Designing a minibinder against ganglioside GM2 activator

A surface that mixes greasy side chains with charged groups and exposed backbone sets a binder two tasks: covering the nonpolar parts, and leaving the polar ones with either water or a partner. The site considered here, on the ganglioside GM2 activator from Thoracicalcarea, is such a surface, built mostly from loops and a short helical stretch. The binder is a helical miniprotein of 76 residues.

Target sequence: MRTLAVLAVLVSLAAANTIQDCGLTPNAVFHDASVTPDPVIVPGPMTLKFQGDLTADWPADMMIMVEVIKEDPFDIEVPCLNGLGSCEVDMCAYITQYPEAFCPLFPPEVPCSCSLLAGHYQSDGFTLTLPDLGEGIDSVIAGGYHGNVTLYSKSAPETLLGCVRFDFQLEYVPPS

Starting binder: MSPLELAVRKRAAKYGVHFDTEQERKLFYLPFASQVFKVREELGTDLDSLELTPEEERRADEFFELVKDEVRRAVQ

Co-folded model of the target and the binder:
Amino acid sequence: MRTLAVLAVLVSLAAANTIQDCGLTPNAVFHDASVTPDPVIVPGPMTLKFQGDLTADWPADMMIMVEVIKEDPFDIEVPCLNGLGSCEVDMCAYITQYPEAFCPLFPPEVPCSCSLLAGHYQSDGFTLTLPDLGEGIDSVIAGGYHGNVTLYSKSAPETLLGCVRFDFQLEYVPPS
Amino acid sequence: MSPLELAVRKRAAKYGVHFDTEQERKLFYLPFASQVFKVREELGTDLDSLELTPEEERRADEFFELVKDEVRRAVQ
């Protein structure tokens, strides 16, 4: 009885959220990355912190590819919903549309623009809001997720310029 | 097309629900598949089966009716 309860607690503690550089892109390295809360709560905010060191300039035609997979007995791809989930997006379009969220990430000596010059980029708290999709959906999507974010030039998609991988737990908490 | 995607399309056709976008279809797939797996774990049935049992079908029908309007609101 107590041995099973201890194992259950240890498994729960081992499920902490992680974000790590893939180790594949030497000219763009991401570190000190985290997501809060842990577990992530739906509906509600999730906050990303990270640092990124670019030793080479990025071109203006960057794409962001997010792959999010729900962990079940079978892996299930999470669809794209309004930029959340498994989305492929134009980085320049996002910077232009949401400058208040993206421009603070830029080093003070680098102009906020679609061409990310070499430098130190960081987020002390980039917040995304997980929407309330209704109790029926929110309650069944709880559980473990993993995936990656890859960054590449639209004109050379085979060459990764940035890569992070992540794991997180999602918990449903009804709004009060 | 996966077996679960096919099951979602068959259920939508069965109840006369027409998804207007690919995003609506994908949004039904994730919660539908999650619900089927949770029910199979509860009932102790074969997680890998390509066919739903009669009780799994009934539970899926209830869930589909519950969430179809939520999905439509979410994509607007």

Nothing here has been measured, and every structure and outcome is a computed prediction. Each step makes its replacements in the incumbent, the best design so far.

The first step is V71K in binder helix 3, where the valine only grazes target I137. The predicted effect on binding is unfavorable. The variant cannot be placed reliably on the target, so its contacts are unknown, but a charge may be unwelcome beside the nonpolar isoleucine.

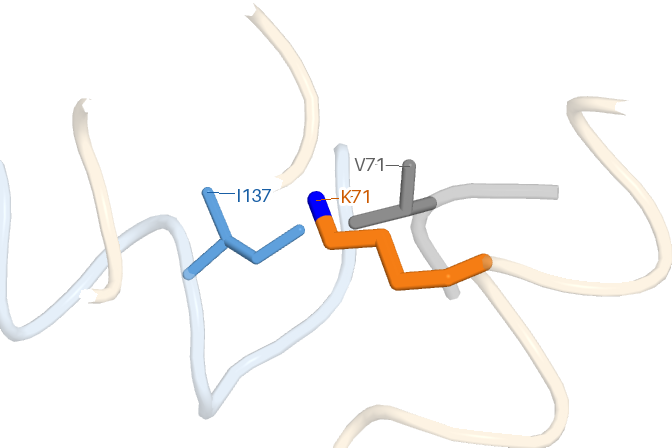
V71K laid onto the incumbent's pose near target I137, with the old side chain gray, the new one orange and target residues blue. Only one of the repeated predictions is pictured each time, with dashes for its possible hydrogen bonds; some don't hold up in repeat predictions, and the text doesn't count them.

Y29Q replaces a helix 2 tyrosine that rests against target I76. With it in place, the target is predicted to be engaged less well than by the incumbent. No dependable binding geometry emerges. Glutamine is polar and lacks a flat ring, so it probably covers the isoleucine poorly.

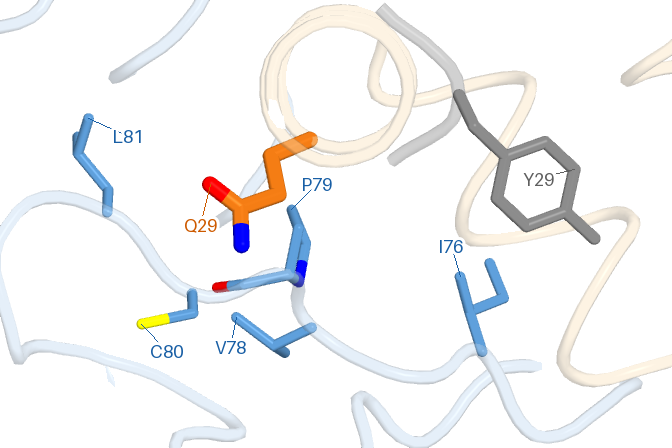
Y29Q laid onto the incumbent's pose, with target I76, V78, P79, C80 and L81.

The next step pairs L27R with F37M in helix 2. Binder L27 touches target L81, while binder F37 lies across target D72, P73, F74 and I76. Introducing the pair lowers predicted affinity and leaves the binder's placement uncertain. One nonpolar contact acquires a charge and another loses its ring, and either could be responsible.

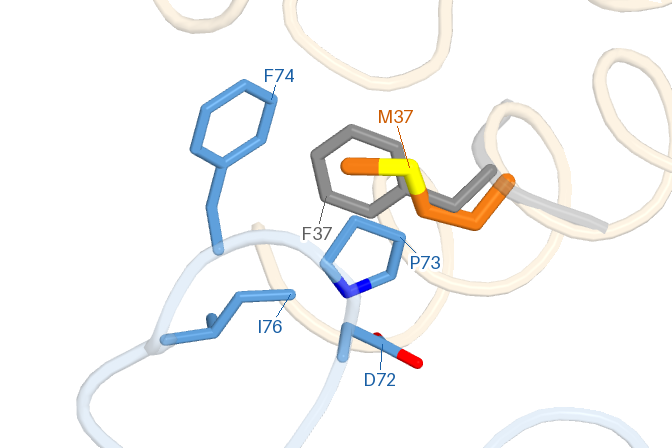
F37M laid onto the incumbent's pose, with target D72, P73, F74 and I76.

A33I and F37P change an alanine that skims target I76 and the same phenylalanine on the target loop. The modelled binder appears to underperform the incumbent, and it has no well-defined position. Proline may distort helix 2, or isoleucine may crowd the loop; this step cannot separate the two.

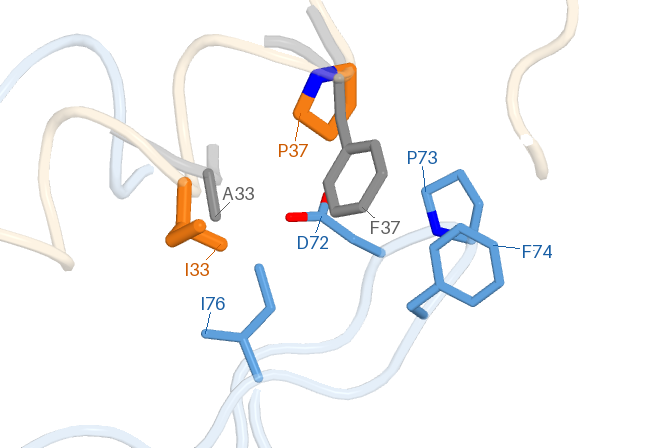
F37P and A33I laid onto the incumbent's pose, with target D72, P73, F74 and I76.

A74E puts an acid in binder helix 3, where alanine lightly brushes target L133. The computed call is unfavorable. There is no trustworthy complex to inspect, though a carboxylate beside a leucine would plausibly lose water without gaining a partner.

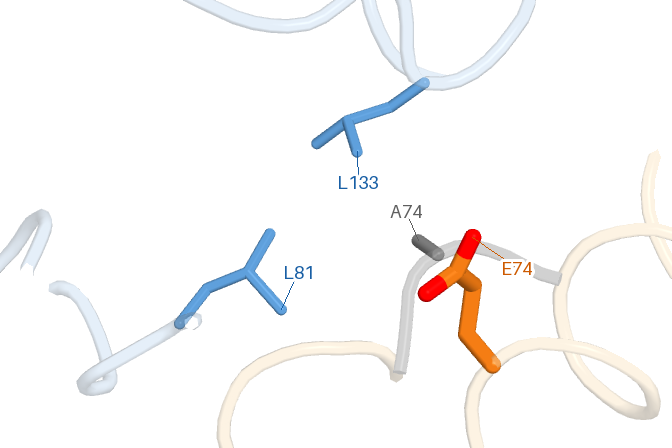
A74E laid onto the incumbent's pose, with target L81 and L133.

S34G removes a helix 2 serine in marginal contact with target K70, I76 and V140. With glycine there, the target is expected to be held less well than by the incumbent. The resulting arrangement is uncertain. Glycine may loosen the helix, and it also gives up a hydroxyl near the target lysine.

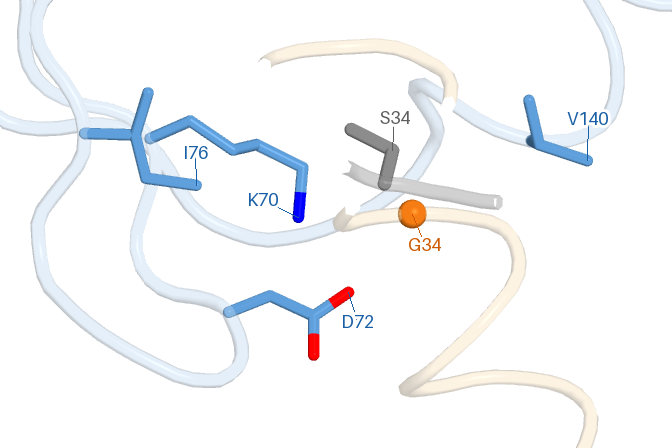
S34G with target K70, D72, I76 and V140.

A74K returns to the binder alanine beside target L133, this time with a positive charge. Introducing it lowers modelled affinity, again without a reliable placement. Since both charges fare worse than alanine, the likely difficulty is length or polarity, whatever the sign.

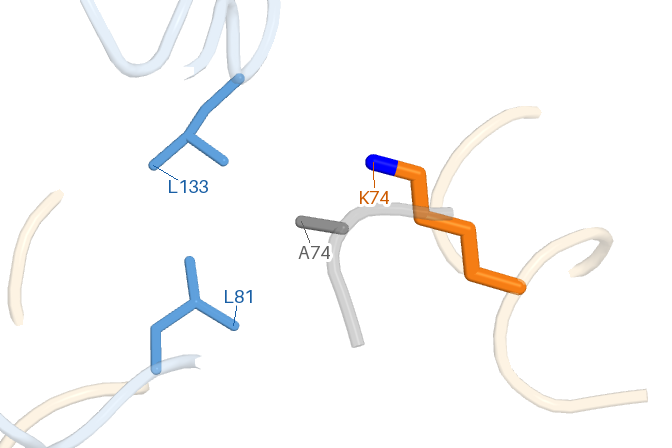
A74K laid onto the incumbent's pose, with target L81 and L133.

E70L replaces a helix 3 glutamate that sits against target G134 and I137. In the prediction, this binder underperforms the incumbent, and its contacts cannot be assigned. The glutamate lies near the start of a target helix, where exposed backbone NH groups generally suit a negative charge, which leucine cannot supply.

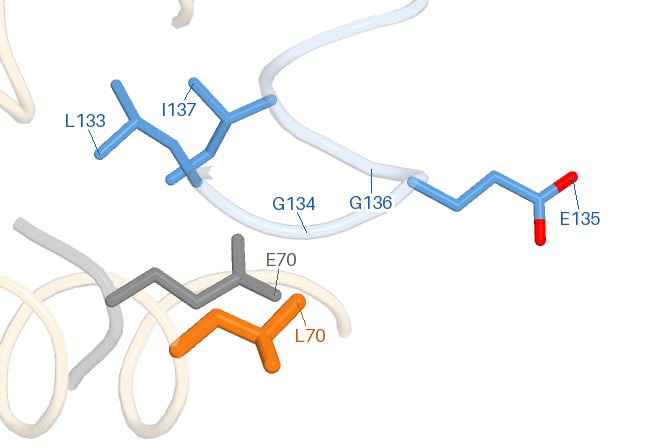
E70L with target L133, G134, E135, G136 and I137.

P31V and P54E replace two binder prolines. P31 in helix 2 touches target I137, and P54 in helix 3 has no lasting contact with the target. The predicted effect is strongly favorable, and both replacements pass into the new incumbent.

Binder V31 still touches target I137, and binder E54 makes no steady contact. Elsewhere, binder K26 gains a salt bridge to target E77, and binder Q35 meets target V140. Binder L30 releases target P79 and I141, and binder F37 releases target I76. Proline lacks the backbone NH used in helical hydrogen bonds, so more regular helices may explain the gain, but neither replacement can be credited alone.

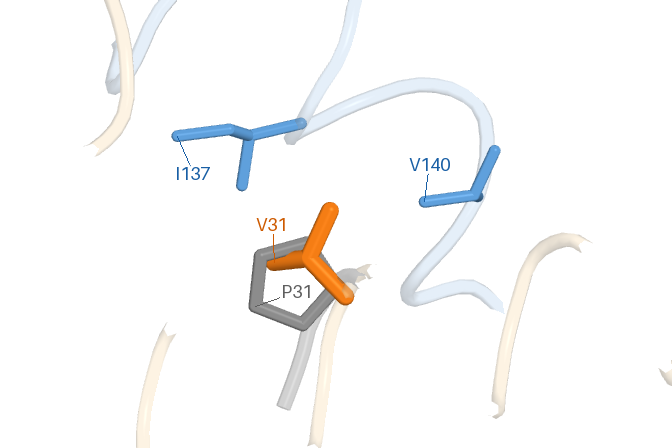
P31V with target I137 and V140.

L30E and E70A come next. Binder L30 nestles among target K70, I76 and V78. Binder E70 touches target G134 and I137 and now hydrogen bonds to the backbone of target G136 and I137. With the pair in place, the target is predicted to be engaged far worse than by the incumbent, and no credible complex forms. Burying a charge in place of the leucine and removing the glutamate's hydrogen bonds are both plausible costs.

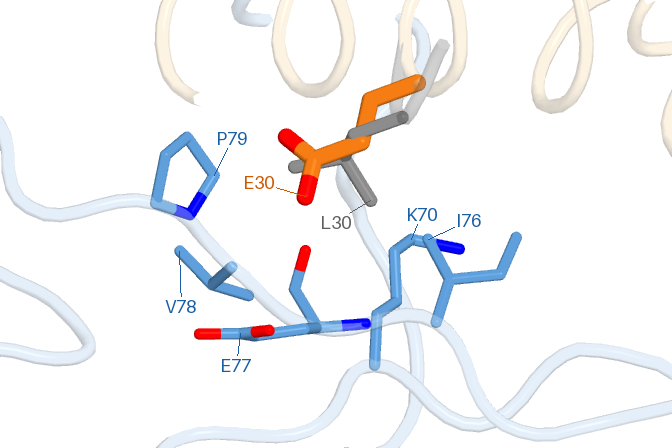
L30E laid onto the incumbent's pose, with target K70, I76, E77, V78 and P79.

E70Y and Q76L replace that same backbone-bonded glutamate and the binder's terminal glutamine, which just reaches target N82. Introducing them sharply lowers predicted affinity. Binder Y70 lies against target L133, G134 and I137 without the hydrogen bonds, binder L76 finds no stable contact, and binder V67 leaves target G136. The ring's packing may be a poor exchange for the carboxylate, although the terminal replacement could contribute.

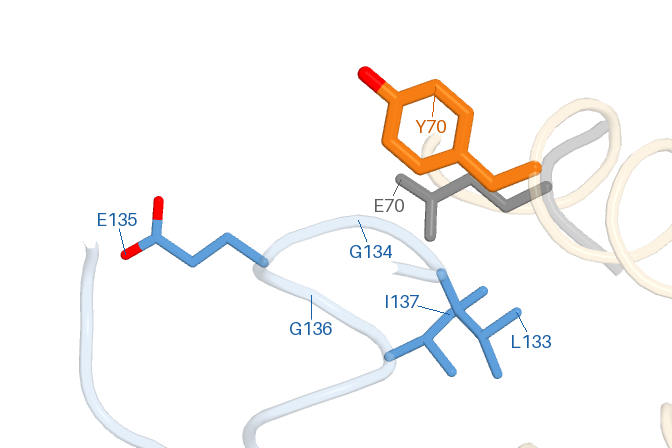
E70Y with target L133, G134, E135, G136 and I137.

Q35Y changes the helix 2 glutamine that rests on target V140. The modelled binder appears to outbind the incumbent and takes its place. Binder Y35 keeps that contact, and its ring probably covers the valine better than an amide does.

Helix 1 also joins the interface, with binder L4 on target P73 and binder E5 and V8 on target F74. Meanwhile, binder F37 gives up target D72 and F74, and the salt bridge from binder K26 to target E77 disappears. Some of the benefit may therefore come from a shift in how the whole binder sits.

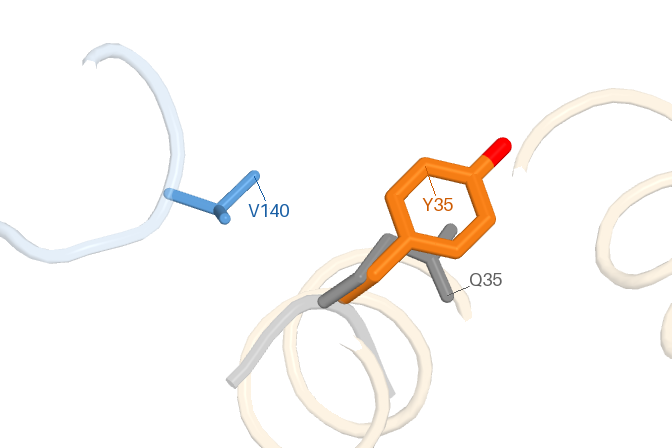
Q35Y with target V140.

A33I is now paired with F63L. In this incumbent, binder A33 fits against target P73 and F74, and binder F63 in helix 3 touches target V140. The computed call is strongly unfavorable. Binder I33 adds target I76 to its neighbors, but binder L63 hardly reaches the valine, and the helix 1 contacts vanish. The binder regains contacts from K26, F37 and K38 to target E77, D72 and V140, respectively. Isoleucine may wedge the target loop away from helix 1, or the loss of the phenylalanine ring may unseat the binder.

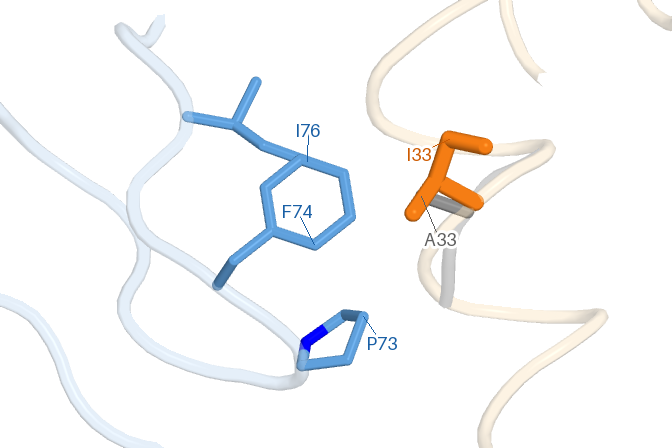
A33I with target P73, F74 and I76.

V71P places proline in helix 3, at the valine that grazes target I137. With it in place, predicted engagement is far worse than the incumbent's. Binder P71 does settle against that isoleucine, and binder F37 and K38 pick up target D72 and V140, but helix 1 loses its hold on target P73 and F74. A distorted helix 3 may tilt the binder, at the expense of distant contacts.

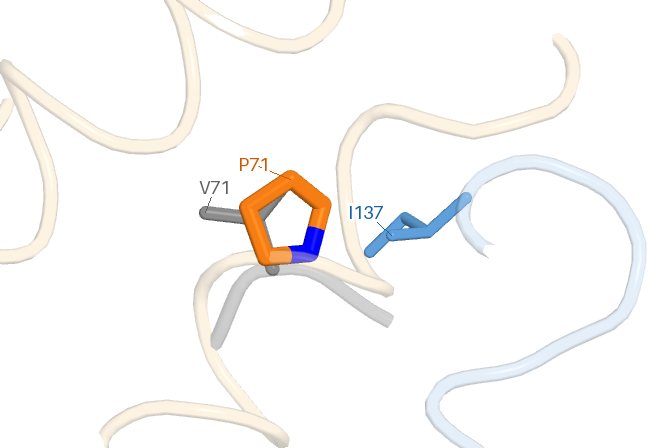
V71P with target I137.

E70Y is then tried alone. The glutamate at this point touches target G134 and I137 and hydrogen bonds to the backbone of target E135, G136 and I137. Introducing tyrosine lowers expected affinity. Of those interactions it keeps only the packing against target I137. Binder F63 also loses target V140, while binder V75 gains target L81. This isolates a cost for tyrosine, probably because it complements the start of the target helix less well than an acid.

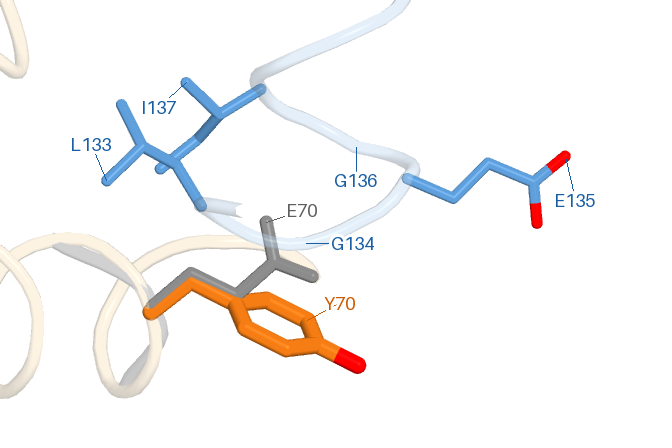
E70Y beside the target stretch from L133 to I137.

E70D shortens the same glutamate, with its bonds to the target backbone, by one carbon. The binder appears to roughly match the incumbent in predicted binding, and the incumbent stays. Binder D70 touches only target I137 and shows none of the hydrogen bonds. Binder V67 gains target I137, and binder F63 loses target V140. Since aspartate is tolerated where leucine and tyrosine are not, negative charge near the helix start may matter more than those particular bonds.

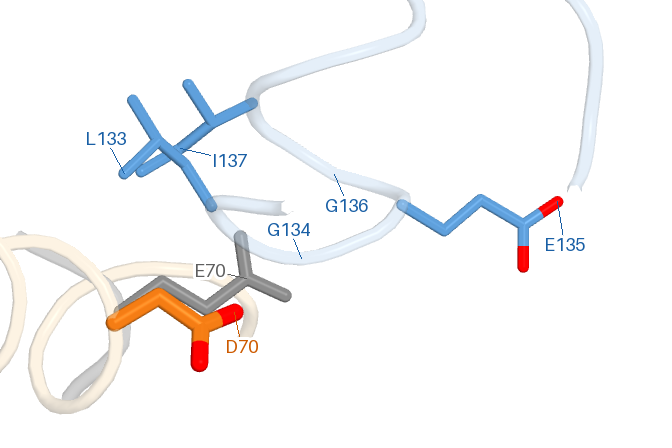
E70D with target L133, G134, E135, G136 and I137.

L27W and F37M change a binder leucine lying on target P79 and L81 and a phenylalanine that now touches only target P73. The predicted effect is strongly unfavorable. Both new side chains reach further, with binder W27 adding target V78 and binder M37 adding target F74, yet the helix 1 contacts are lost. Tryptophan's bulk may shift the binder, or methionine may compete with helix 1 for the target loop.

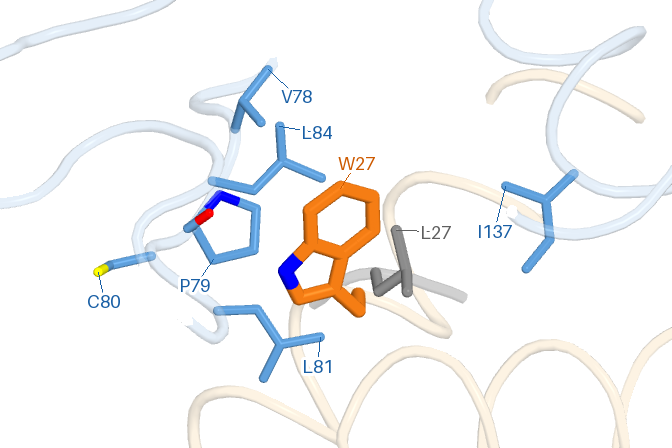
L27W with target V78, P79, C80, L81, L84 and I137.

The best design overall carries P31V, Q35Y and P54E. It is predicted to bind far better than the starting binder, and its interface is modelled with confidence.

Final binder: MSPLELAVRKRAAKYGVHFDTEQERKLFYLVFASYVFKVREELGTDLDSLELTEEEERRADEFFELVKDEVRRAVQ

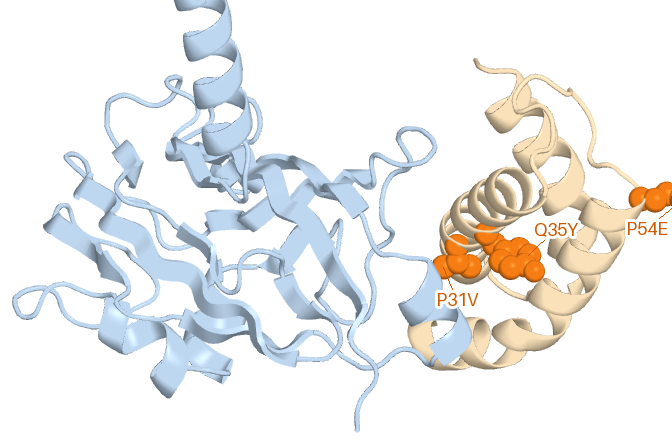
The final complex, with the target pale blue, the binder pale orange and the side chains that differ from the start as orange spheres.

The predictions favor a largely nonpolar helix 2 lying between the target's loop and its short helix. Along the loop, binder L27 covers target P79 and L81, binder Y29 and L30 share target I76, and binder A33 and F37 meet target P73. On the other side, binder V31 touches target I137 and joins binder Y35 and F63 around target V140. Single replacements support tyrosine over glutamine at binder positions 29 and 35. The case for leucine at 27 and 30, valine at 31, a small residue at 33 and phenylalanine at 37 and 63 rests on paired replacements and is less certain.

Among polar residues, the predictions favor an acid at binder position 70, either glutamate or aspartate, facing the start of the target helix. They also prefer serine to glycine at binder position 34, which in the final complex hydrogen bonds to target K70 and the backbone of target V140. Binder Q23 and Q76 add hydrogen bonds to target C80 and N82.

The modelled outcomes argue against proline in the contacting helices, lysine at binder position 71, and long charged side chains at binder position 74. They also favor keeping binder L4, E5 and V8 against target P73 and F74: every variant seen to trade those contacts for others is predicted to bind far worse.